Student: The target is a thioredoxin domain-containing protein from Limnohabitans, or possibly one domain of it: MTDHLTHGPLHIACLCAEWCVICRSYAPLFQQMAAETPDHAWHWIDIEDHEDALPGIDIETFPTIVILDHQGLFCFAGTVEPRPDMLKRLVQSAQTGHLQLSPADAAPWMPVKTLLGLR

The starting minibinder is: GDEELEELLREIREQAKSTIEFIREIERMIRNGEISRRDERRYRRRLRLELRQLIYLIELFIRYLEENN

The predicted pose of the binder on its target:
């Protein structure tokens, strides 16, 4: 393994809502990605089920992807086009260790980290 | 192709239907005078998200049309 491939497993969360039509179409694509790379932790989060845990998260649109590394640092947070090649490329970039949010950009997403039980 | 176009049209129609039904729910609750401040914040947040989502679908559709011009 190279040094950039020795970064541990990722946590990949998809934030969606049951009333979101594109989310329902996206779910099987997300599940397929999870089956292809089971070493990562894949989380499907319906925001309607977690209103008290996710106060004030400024989601613009769905699907919204949040990625944390094995140390709990945020790699990405934002809308991702609902195509499997887009998520795949994003996960690959996060695995190289070159994708990380600044503390200021990560701060609004801390409730997601807490929801996942990460420190 | 024609399958991708049909899917985008279906998604826009179904998302718009969801949004319209939700607007009607809000209007009914306002008419009945039974919305607490907490419920109002929840309904406003969902309405905002539903509208943003519909706009996003429309933007995806416009891009599809531009790319297949």
């Amino acid at each position: 393994m190279t040094d950039h491939l020795t970064h541990g497993p990722l946590h990949i969360a998809c934030l969606c809502a049951e009333w979101c039509v594109i989310c329902r179409s996206y779910a099987p694509l997300f599940q397929q990605m999870a089956a292809e790379t089971p070493d990562h932790a894949w989380h499907w989060i319906d925001i309607e089920d977690h209103e008290d845990a996710l106060p004030g998260i400024d989601i613009e649109t769905f699907p919204t992807i949040v990625i944390l590394d094995h140390q709990g640092l945020f790699c990405f947070a934002g809308t991702v086009e609902p195509r499997p090649d887009m998520l795949k490329r994003l996960v690959q970039s996060a695995q190289t260790g070159h994708l990380q949010l600044s503390p200021a950009d990560a701060a609004p997403w801390m409730p997601v980290k807490t929801l996942l039980g990460l420190r | 192709g024609d399958e991708e176009l049909e899917e985008l049209l279906r998604e826009i129609r179904e998302q718009a239907k969801s949004t319209i039904e939700f607007i009607r729910e809000i209007e009914r609750m306002i008419r009945n005078g039974e919305i607490s401040r907490r419920d109002e914040r929840r309904y406003r947040r969902r309405l905002r998200l539903e509208l943003r989502q519909l706009i996003y679908l429309i933007e995806l559709f416009i891009r599809y049309l531009e790319e297949n011009n």

Every structure and outcome here is a prediction, with no binding measurements behind it.

In the first round, what happens when binder Glu50 goes to Met?

Tutor: Predicted binding is about the same. Glu50, in the binder's second helix, lies against target Trp19, and Met does likewise. A few contacts appear elsewhere without a net benefit, so the starting design remains the template, the best so far, on which the next round builds.

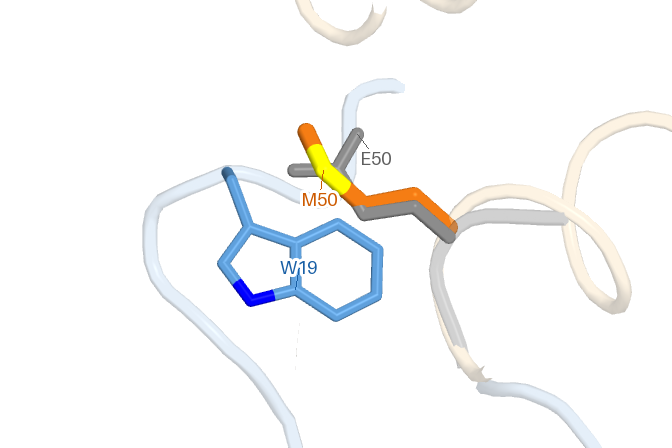
Glu50 to Met beside target Trp19, with the old side chain gray, the new one orange and target residues blue. In every panel, a dashed line is a polar contact in that particular model; the text goes by what most predictions agree on, which may be fewer bonds.

Student: And Glu11 to Met, in the first helix?

Tutor: The modelled interface improves. Glu11 rests on target Val21, while Met reaches both Val21 and Ile22. A flexible, nonpolar side chain probably suits this greasy patch better than a carboxylate does. Met11 joins the template.

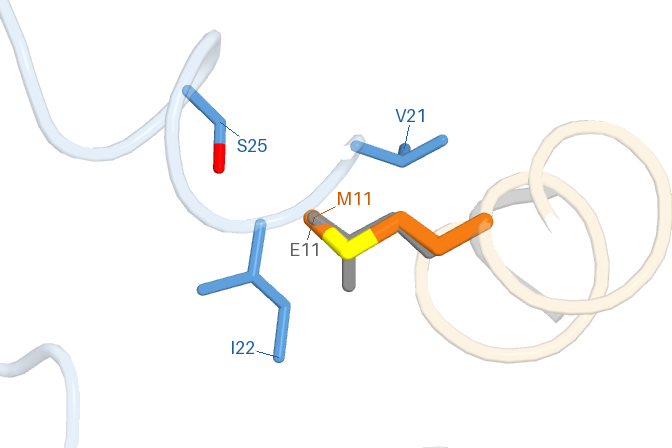
Glu11 to Met, with target Val21, Ile22 and Ser25.

Student: What about Tyr43 to Phe?

Tutor: The model sees essentially no change. Neither ring makes lasting contact with the target from this spot on the second helix, so the hydroxyl seems to matter little. The template keeps Tyr43.

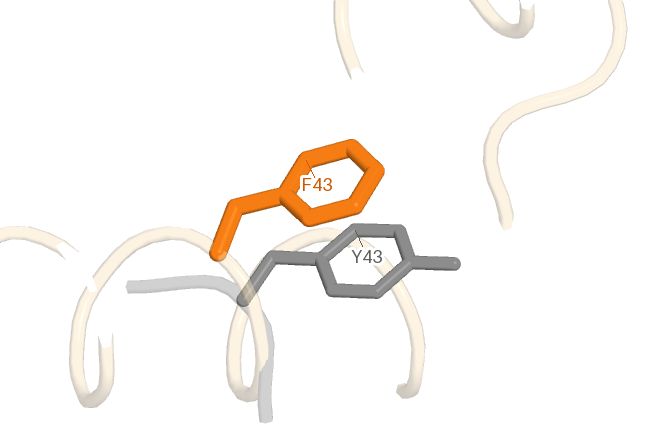
Tyr43 to Phe, with no target residue near enough to draw.

Student: Suppose Glu14 to Val, Arg38 to His and Arg46 to Val come together.

Tutor: That design is much less likely to bind, by the model, and is dropped. Val14 still meets target Val21, and Val46 still meets target Trp19. But the salt bridges from Glu14 to target Arg24 and from Arg38 to target Asp52 disappear. Losing those charge pairs may be the cost, though no single substitution can be blamed.

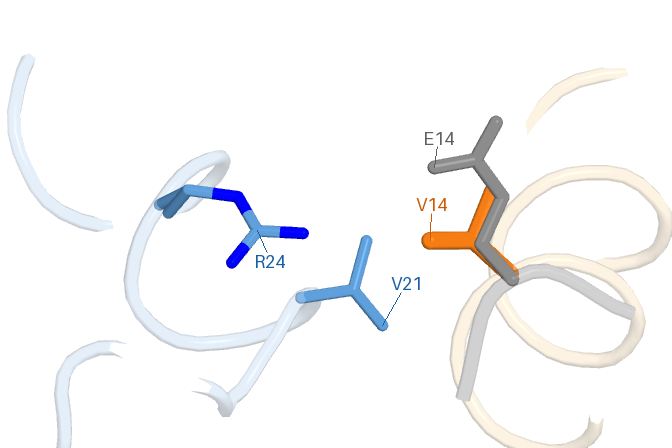
Glu14 to Val, with target Val21 and Arg24.

Student: How do Gln15 to Glu, Leu49 to Ile and Leu60 to Ile fare?

Tutor: The modelled interface deteriorates sharply, so the template stands. Gln15 hydrogen-bonds to the target backbone at Trp19 and Val21, and Glu loses these bonds, plausibly because a carboxylate cannot donate them as an amide can. Ile49 keeps the leucine's partners, and position 60 gives up only a faint contact with target Ile22. That makes Glu15 the leading suspect.

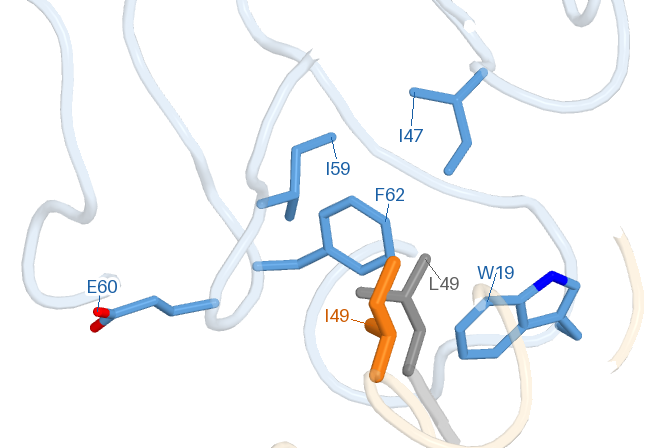
Leu49 to Ile, with target Trp19, Ile47, Ile59, Glu60 and Phe62.

Student: What of Leu49 to Ile with Glu50 to Asp and Gln53 to Leu?

Tutor: These are predicted to impair binding and are not kept. Ile49 holds its hydrophobic contacts, but the shorter Asp50 only grazes target Trp19. Leu53 sits against the target's Cys20, Ile22 and Phe62, yet cannot make the glutamine's hydrogen bond to the Phe62 backbone. Nearby, binder Arg52 loses its salt bridge to target Asp58. The added nonpolar contact apparently does not make up for these losses.

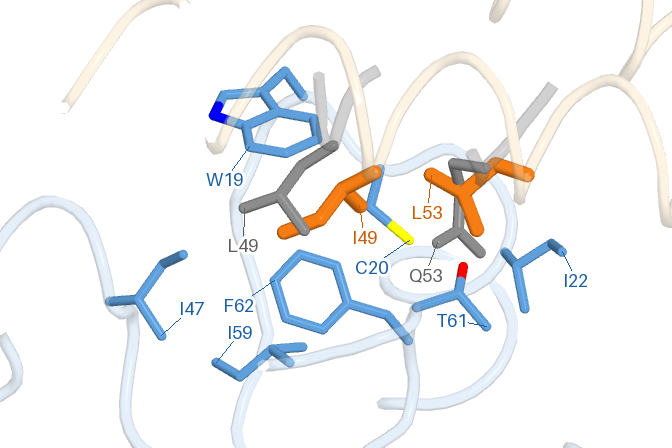
Leu49 to Ile and Gln53 to Leu, with target residues including Trp19, Cys20, Ile22 and Phe62.

Student: And Arg38 to Ala, Arg52 to Thr and Arg63 to Leu?

Tutor: By the model, binding becomes less likely. The three arginines pair with the target's Asp52, Asp58 and Glu81, respectively, and Arg52 also hydrogen-bonds to the backbone of target Ile59. All of that goes, leaving only Thr52 against target Thr61. This acidic surface seems to favor long, positive side chains, and the template retains them.

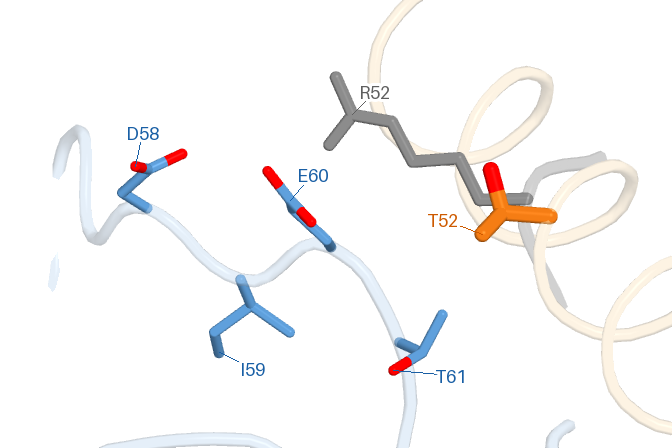
Arg52 to Thr, with target Asp58, Ile59, Glu60 and Thr61.

Student: What follows from Arg46 to Leu, Glu50 to Asp and Arg52 to Gln?

Tutor: Predicted binding suffers badly, and the set is discarded. Leu46 hardly reaches target Trp19, where the arginine lies against the ring, although Asp50 stays in contact. Gln52 merely brushes the target's loop from Ile59 to Thr61, without the salt bridge or backbone bond. Loosening both areas at once may explain the drop.

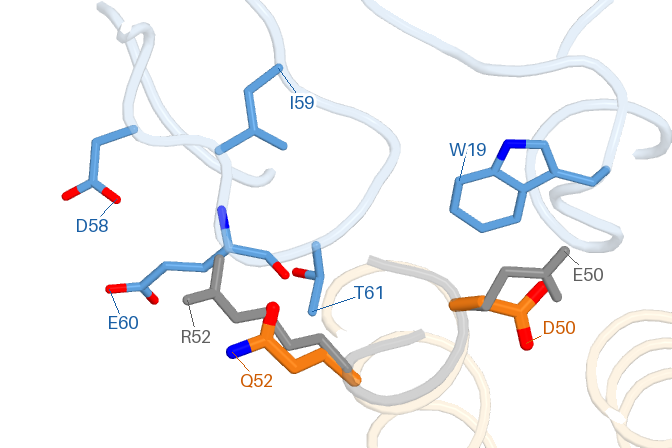
Arg52 to Gln and Glu50 to Asp, with target Trp19 and Asp58 through Thr61.

Student: Next come Ser36 to Gly, Gln53 to Ser and Tyr56 to Arg.

Tutor: The modelled interface is no better or worse, so the template stays. Position 36 is in a binder loop that does not engage the target. Ser53 gives up the glutamine's bond to the backbone of target Phe62. Arg56 trades the tyrosine's contacts with target Thr61 and Thr79 for a bond to the target's Val80 backbone and a salt bridge with its Glu81. Binder Arg38 and Arg52 lose their salt bridges, so gains and losses may cancel.

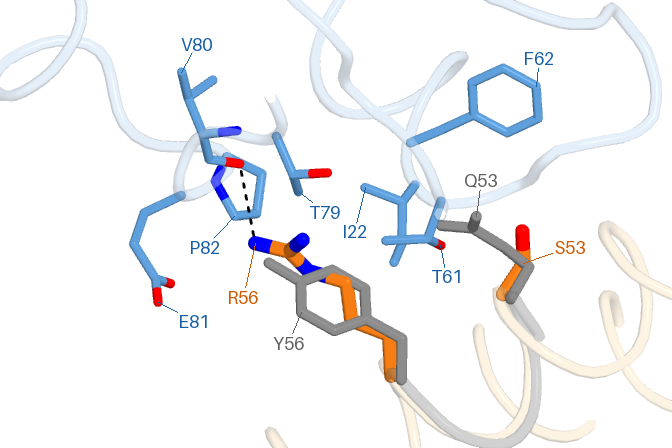
Tyr56 to Arg and Gln53 to Ser, with target residues including Thr61, Phe62, Val80 and Glu81.

Student: What does Met11 to Ala do?

Tutor: It is predicted to impair binding severely. Met covers target Val21 and Ile22, whereas Ala scarcely reaches Val21, and binder Tyr56 loses touch with Ile22 too. Taken with the Glu11 comparison, this suggests the position needs reach as well as nonpolar character. Met11 stays.

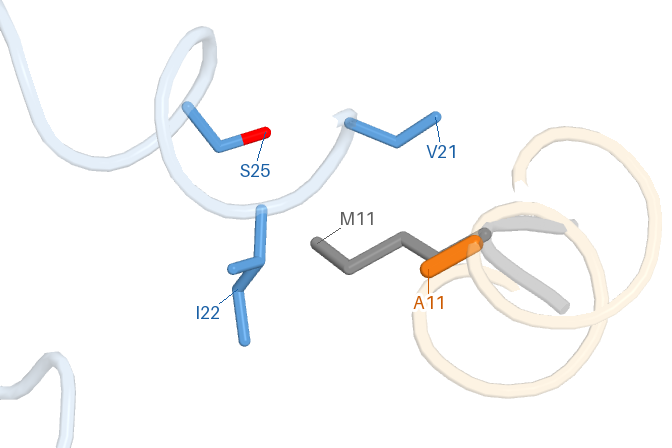
Met11 to Ala, with target Val21, Ile22 and Ser25.

Student: And Ser18 to Leu?

Tutor: The predicted outcome is about level. Leu extends from the first helix to settle against target Trp19, which Ser only skims. The extra contact brings no clear benefit, and the template keeps Ser18.

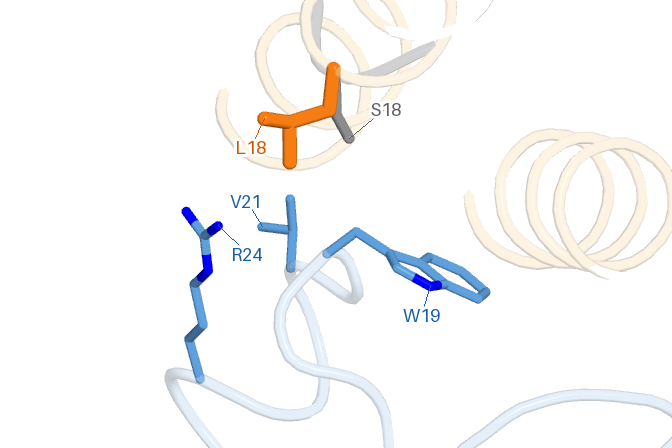
Ser18 to Leu, with target Trp19, Val21 and Arg24.

Student: How about Glu14 to Pro?

Tutor: The modelled interface deteriorates greatly, so Glu14 remains. Pro loses the salt bridge to target Arg24 and most of the contact with target Val21. It also lacks the backbone NH that a helix relies on, so it may distort the first helix.

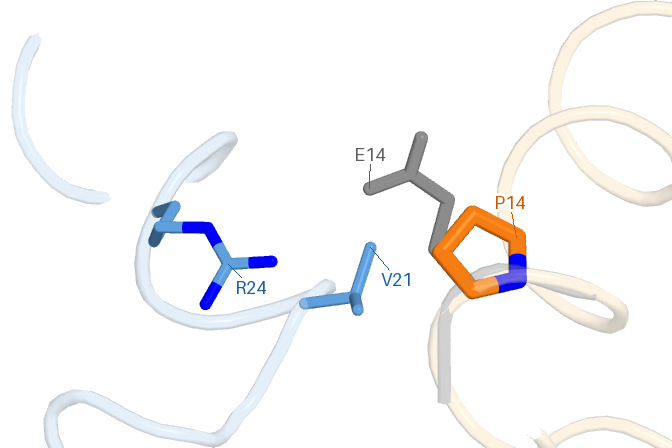
Glu14 to Pro, with target Val21 and Arg24.

Student: Take Leu49 to Phe, Arg52 to Gly and Arg63 to Asn.

Tutor: Binding is far less likely, by the model, which cannot place this binder reliably. In the template, which is kept, Leu49 nestles among the target's Trp19, Ile59 and Phe62. Phe might crowd that space, while Gly and Asn remove the charges that pair with target Asp58 and Glu81. Without a trustworthy structure, these are guesses.

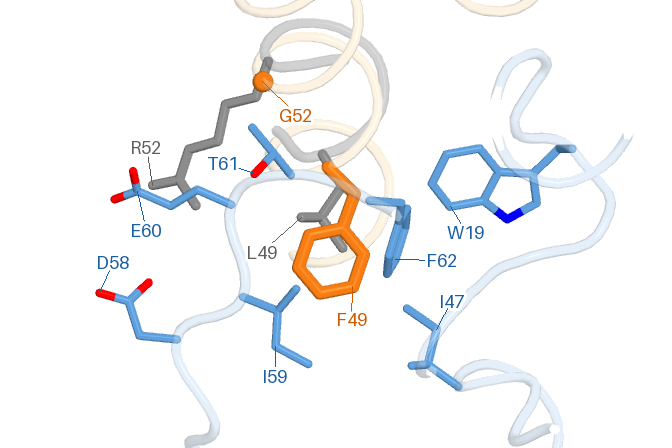
Leu49 to Phe and Arg52 to Gly, with target residues including Trp19, Asp58, Ile59 and Phe62.

Student: What about Arg38 to His, Gln53 to Lys and Leu60 to Phe?

Tutor: Predicted binding falls steeply, and the template is unchanged. The binder's position is too uncertain to read new contacts. Lys53 might bury a charge beside target Cys20 and Phe62, where glutamine fits, but losing Arg38 or enlarging residue 60 could also contribute.

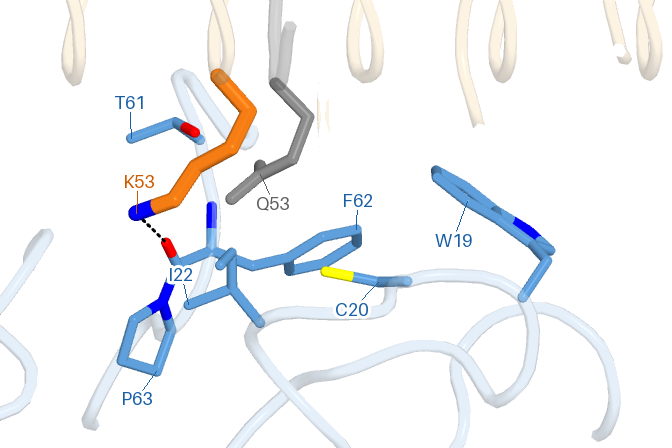
Gln53 to Lys, with target residues including Cys20, Ile22 and Phe62.

Student: And Ser18 to Leu, Gln53 to Ser and Tyr56 to Phe?

Tutor: Together they are predicted to improve binding, and all enter the template. Phe56 keeps the tyrosine's contacts with the target's Ile22, Thr61 and Thr79 and adds its Glu81 and Pro82. Binder Leu60 now rests on Glu81 too. Ser53 exchanges the glutamine's contacts for a backbone hydrogen bond with Thr61, while Leu18 touches the target only lightly. Since Leu18 alone is neutral, the smaller residue 53 and more hydrophobic ring may let the second helix seat better, but their shares cannot be separated.

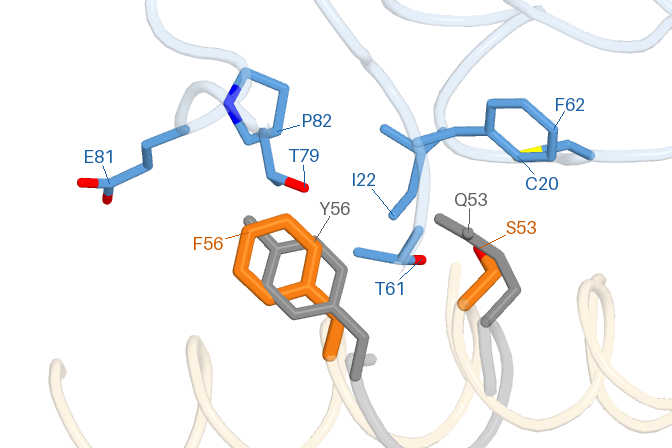
Tyr56 to Phe and Gln53 to Ser, with target residues including Ile22, Thr61, Thr79, Glu81 and Pro82.

Student: What comes of Glu7 to Arg, Thr19 to Ile and Glu50 to Met?

Tutor: The model rates this design more likely to bind, and it becomes the template. Arg7, early in the first helix, hydrogen-bonds to target Ser25, which Glu hardly reaches. Binder residue 19 makes no stable target contact either way, and Met50 lies on target Trp19 as Glu does. Binder Arg45 gains a bond to the backbone of target Ile57, and Arg46 a salt bridge to target Glu48. Met50 is neutral in the first round, so the credit belongs to the combination.

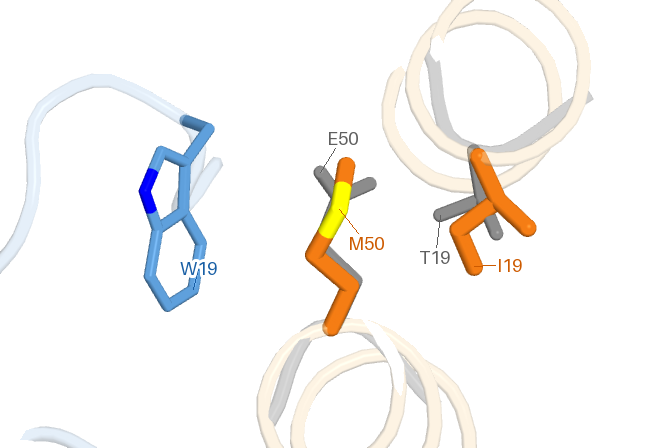
Glu50 to Met and Thr19 to Ile, with target Trp19.

Student: Then Arg7 to Met, Glu14 to Val and Gln15 to Trp?

Tutor: These are predicted to impair binding heavily and are set aside. No dependable arrangement emerges. They remove the polar groups that hold the first helix to the target's Ser25, Arg24 and backbone around Val21, and the bulky Trp may also struggle to fit.

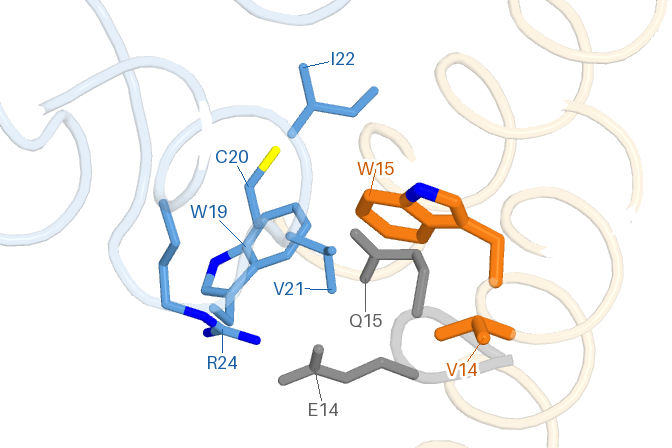
Gln15 to Trp and Glu14 to Val, with target Trp19 through Ile22 and Arg24.

Student: How about Arg7 to Lys, Arg45 to Tyr and Leu57 to Tyr?

Tutor: The modelled interface deteriorates markedly, leaving the template as it is. Lys7 loses the hydrogen bond to target Ser25. Tyr45 keeps the bond to target Ile57 and adds contact with target Ile47 and Gly56, while Tyr57 bonds to the target backbone at Val21 and Ile22. However, binder Glu14 loses its salt bridge and Phe56 leaves Ile22. The larger rings may displace their neighbors, though the contacts do not fully explain so large a drop.

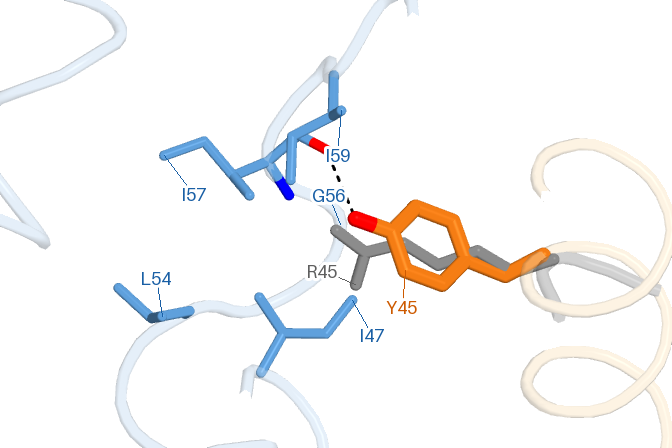
Arg45 to Tyr, with target Ile47, Leu54, Gly56, Ile57 and Ile59.

Student: And Met50 to Tyr?

Tutor: Binding is less likely, by the model, so Met50 stays. Both side chains lie against target Trp19, and the contacts offer no explanation. Perhaps a rigid ring fits less easily than flexible Met or Glu.

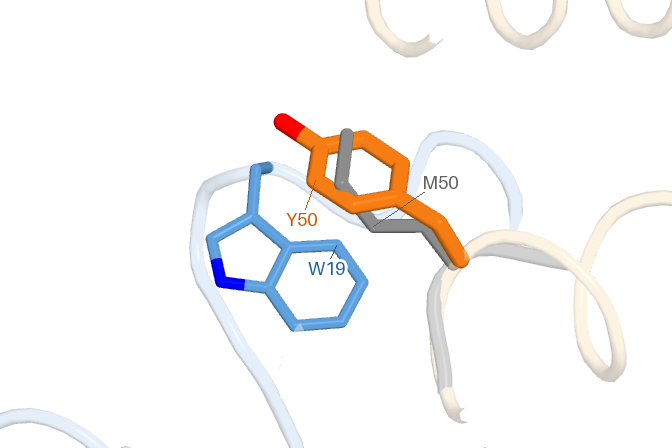
Met50 to Tyr, with target Trp19.

Student: Which design is best overall?

Tutor: The template carrying Arg7, Met11, Leu18, Ile19, Met50, Ser53 and Phe56. It is predicted to bind far better than the starting design, and its modelled interface is confident. Its sequence is: GDEELERLLRMIREQAKLIIEFIREIERMIRNGEISRRDERRYRRRLRLMLRSLIFLIELFIRYLEENN

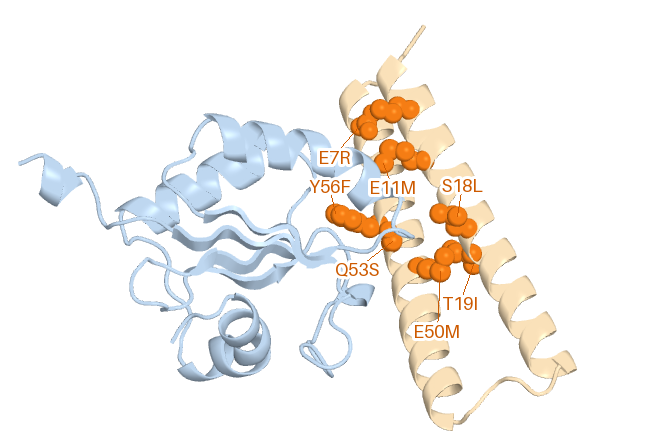
The final complex, with the target pale blue, the binder pale orange and side chains that differ from the start as orange spheres.

Student: So what does this target want from a binder?

Tutor: The predictions favor nonpolar cover for the target's Trp19, Val21, Ile22 and Phe62. On the binder, that means long Met11, Leu49 and Leu57, a flexible residue at 50, and Phe56 reaching toward target Pro82, paired with small Ser53. Met11 has the clearest individual support.

Around that core, they favor keeping Gln15 to bond with the target backbone, Glu14 opposite target Arg24, and Arg7 by target Ser25. Binder arginines at 42, 46 and 63 meet the target's glutamates, and those at 45 and 52 bond to its loop backbone.

They disfavor Ala at 11, Pro at 14 and Tyr at 50. On the weaker evidence of grouped substitutions, they also argue against stripping several arginines, replacing Gln15, or forcing large rings into positions 49 and 57.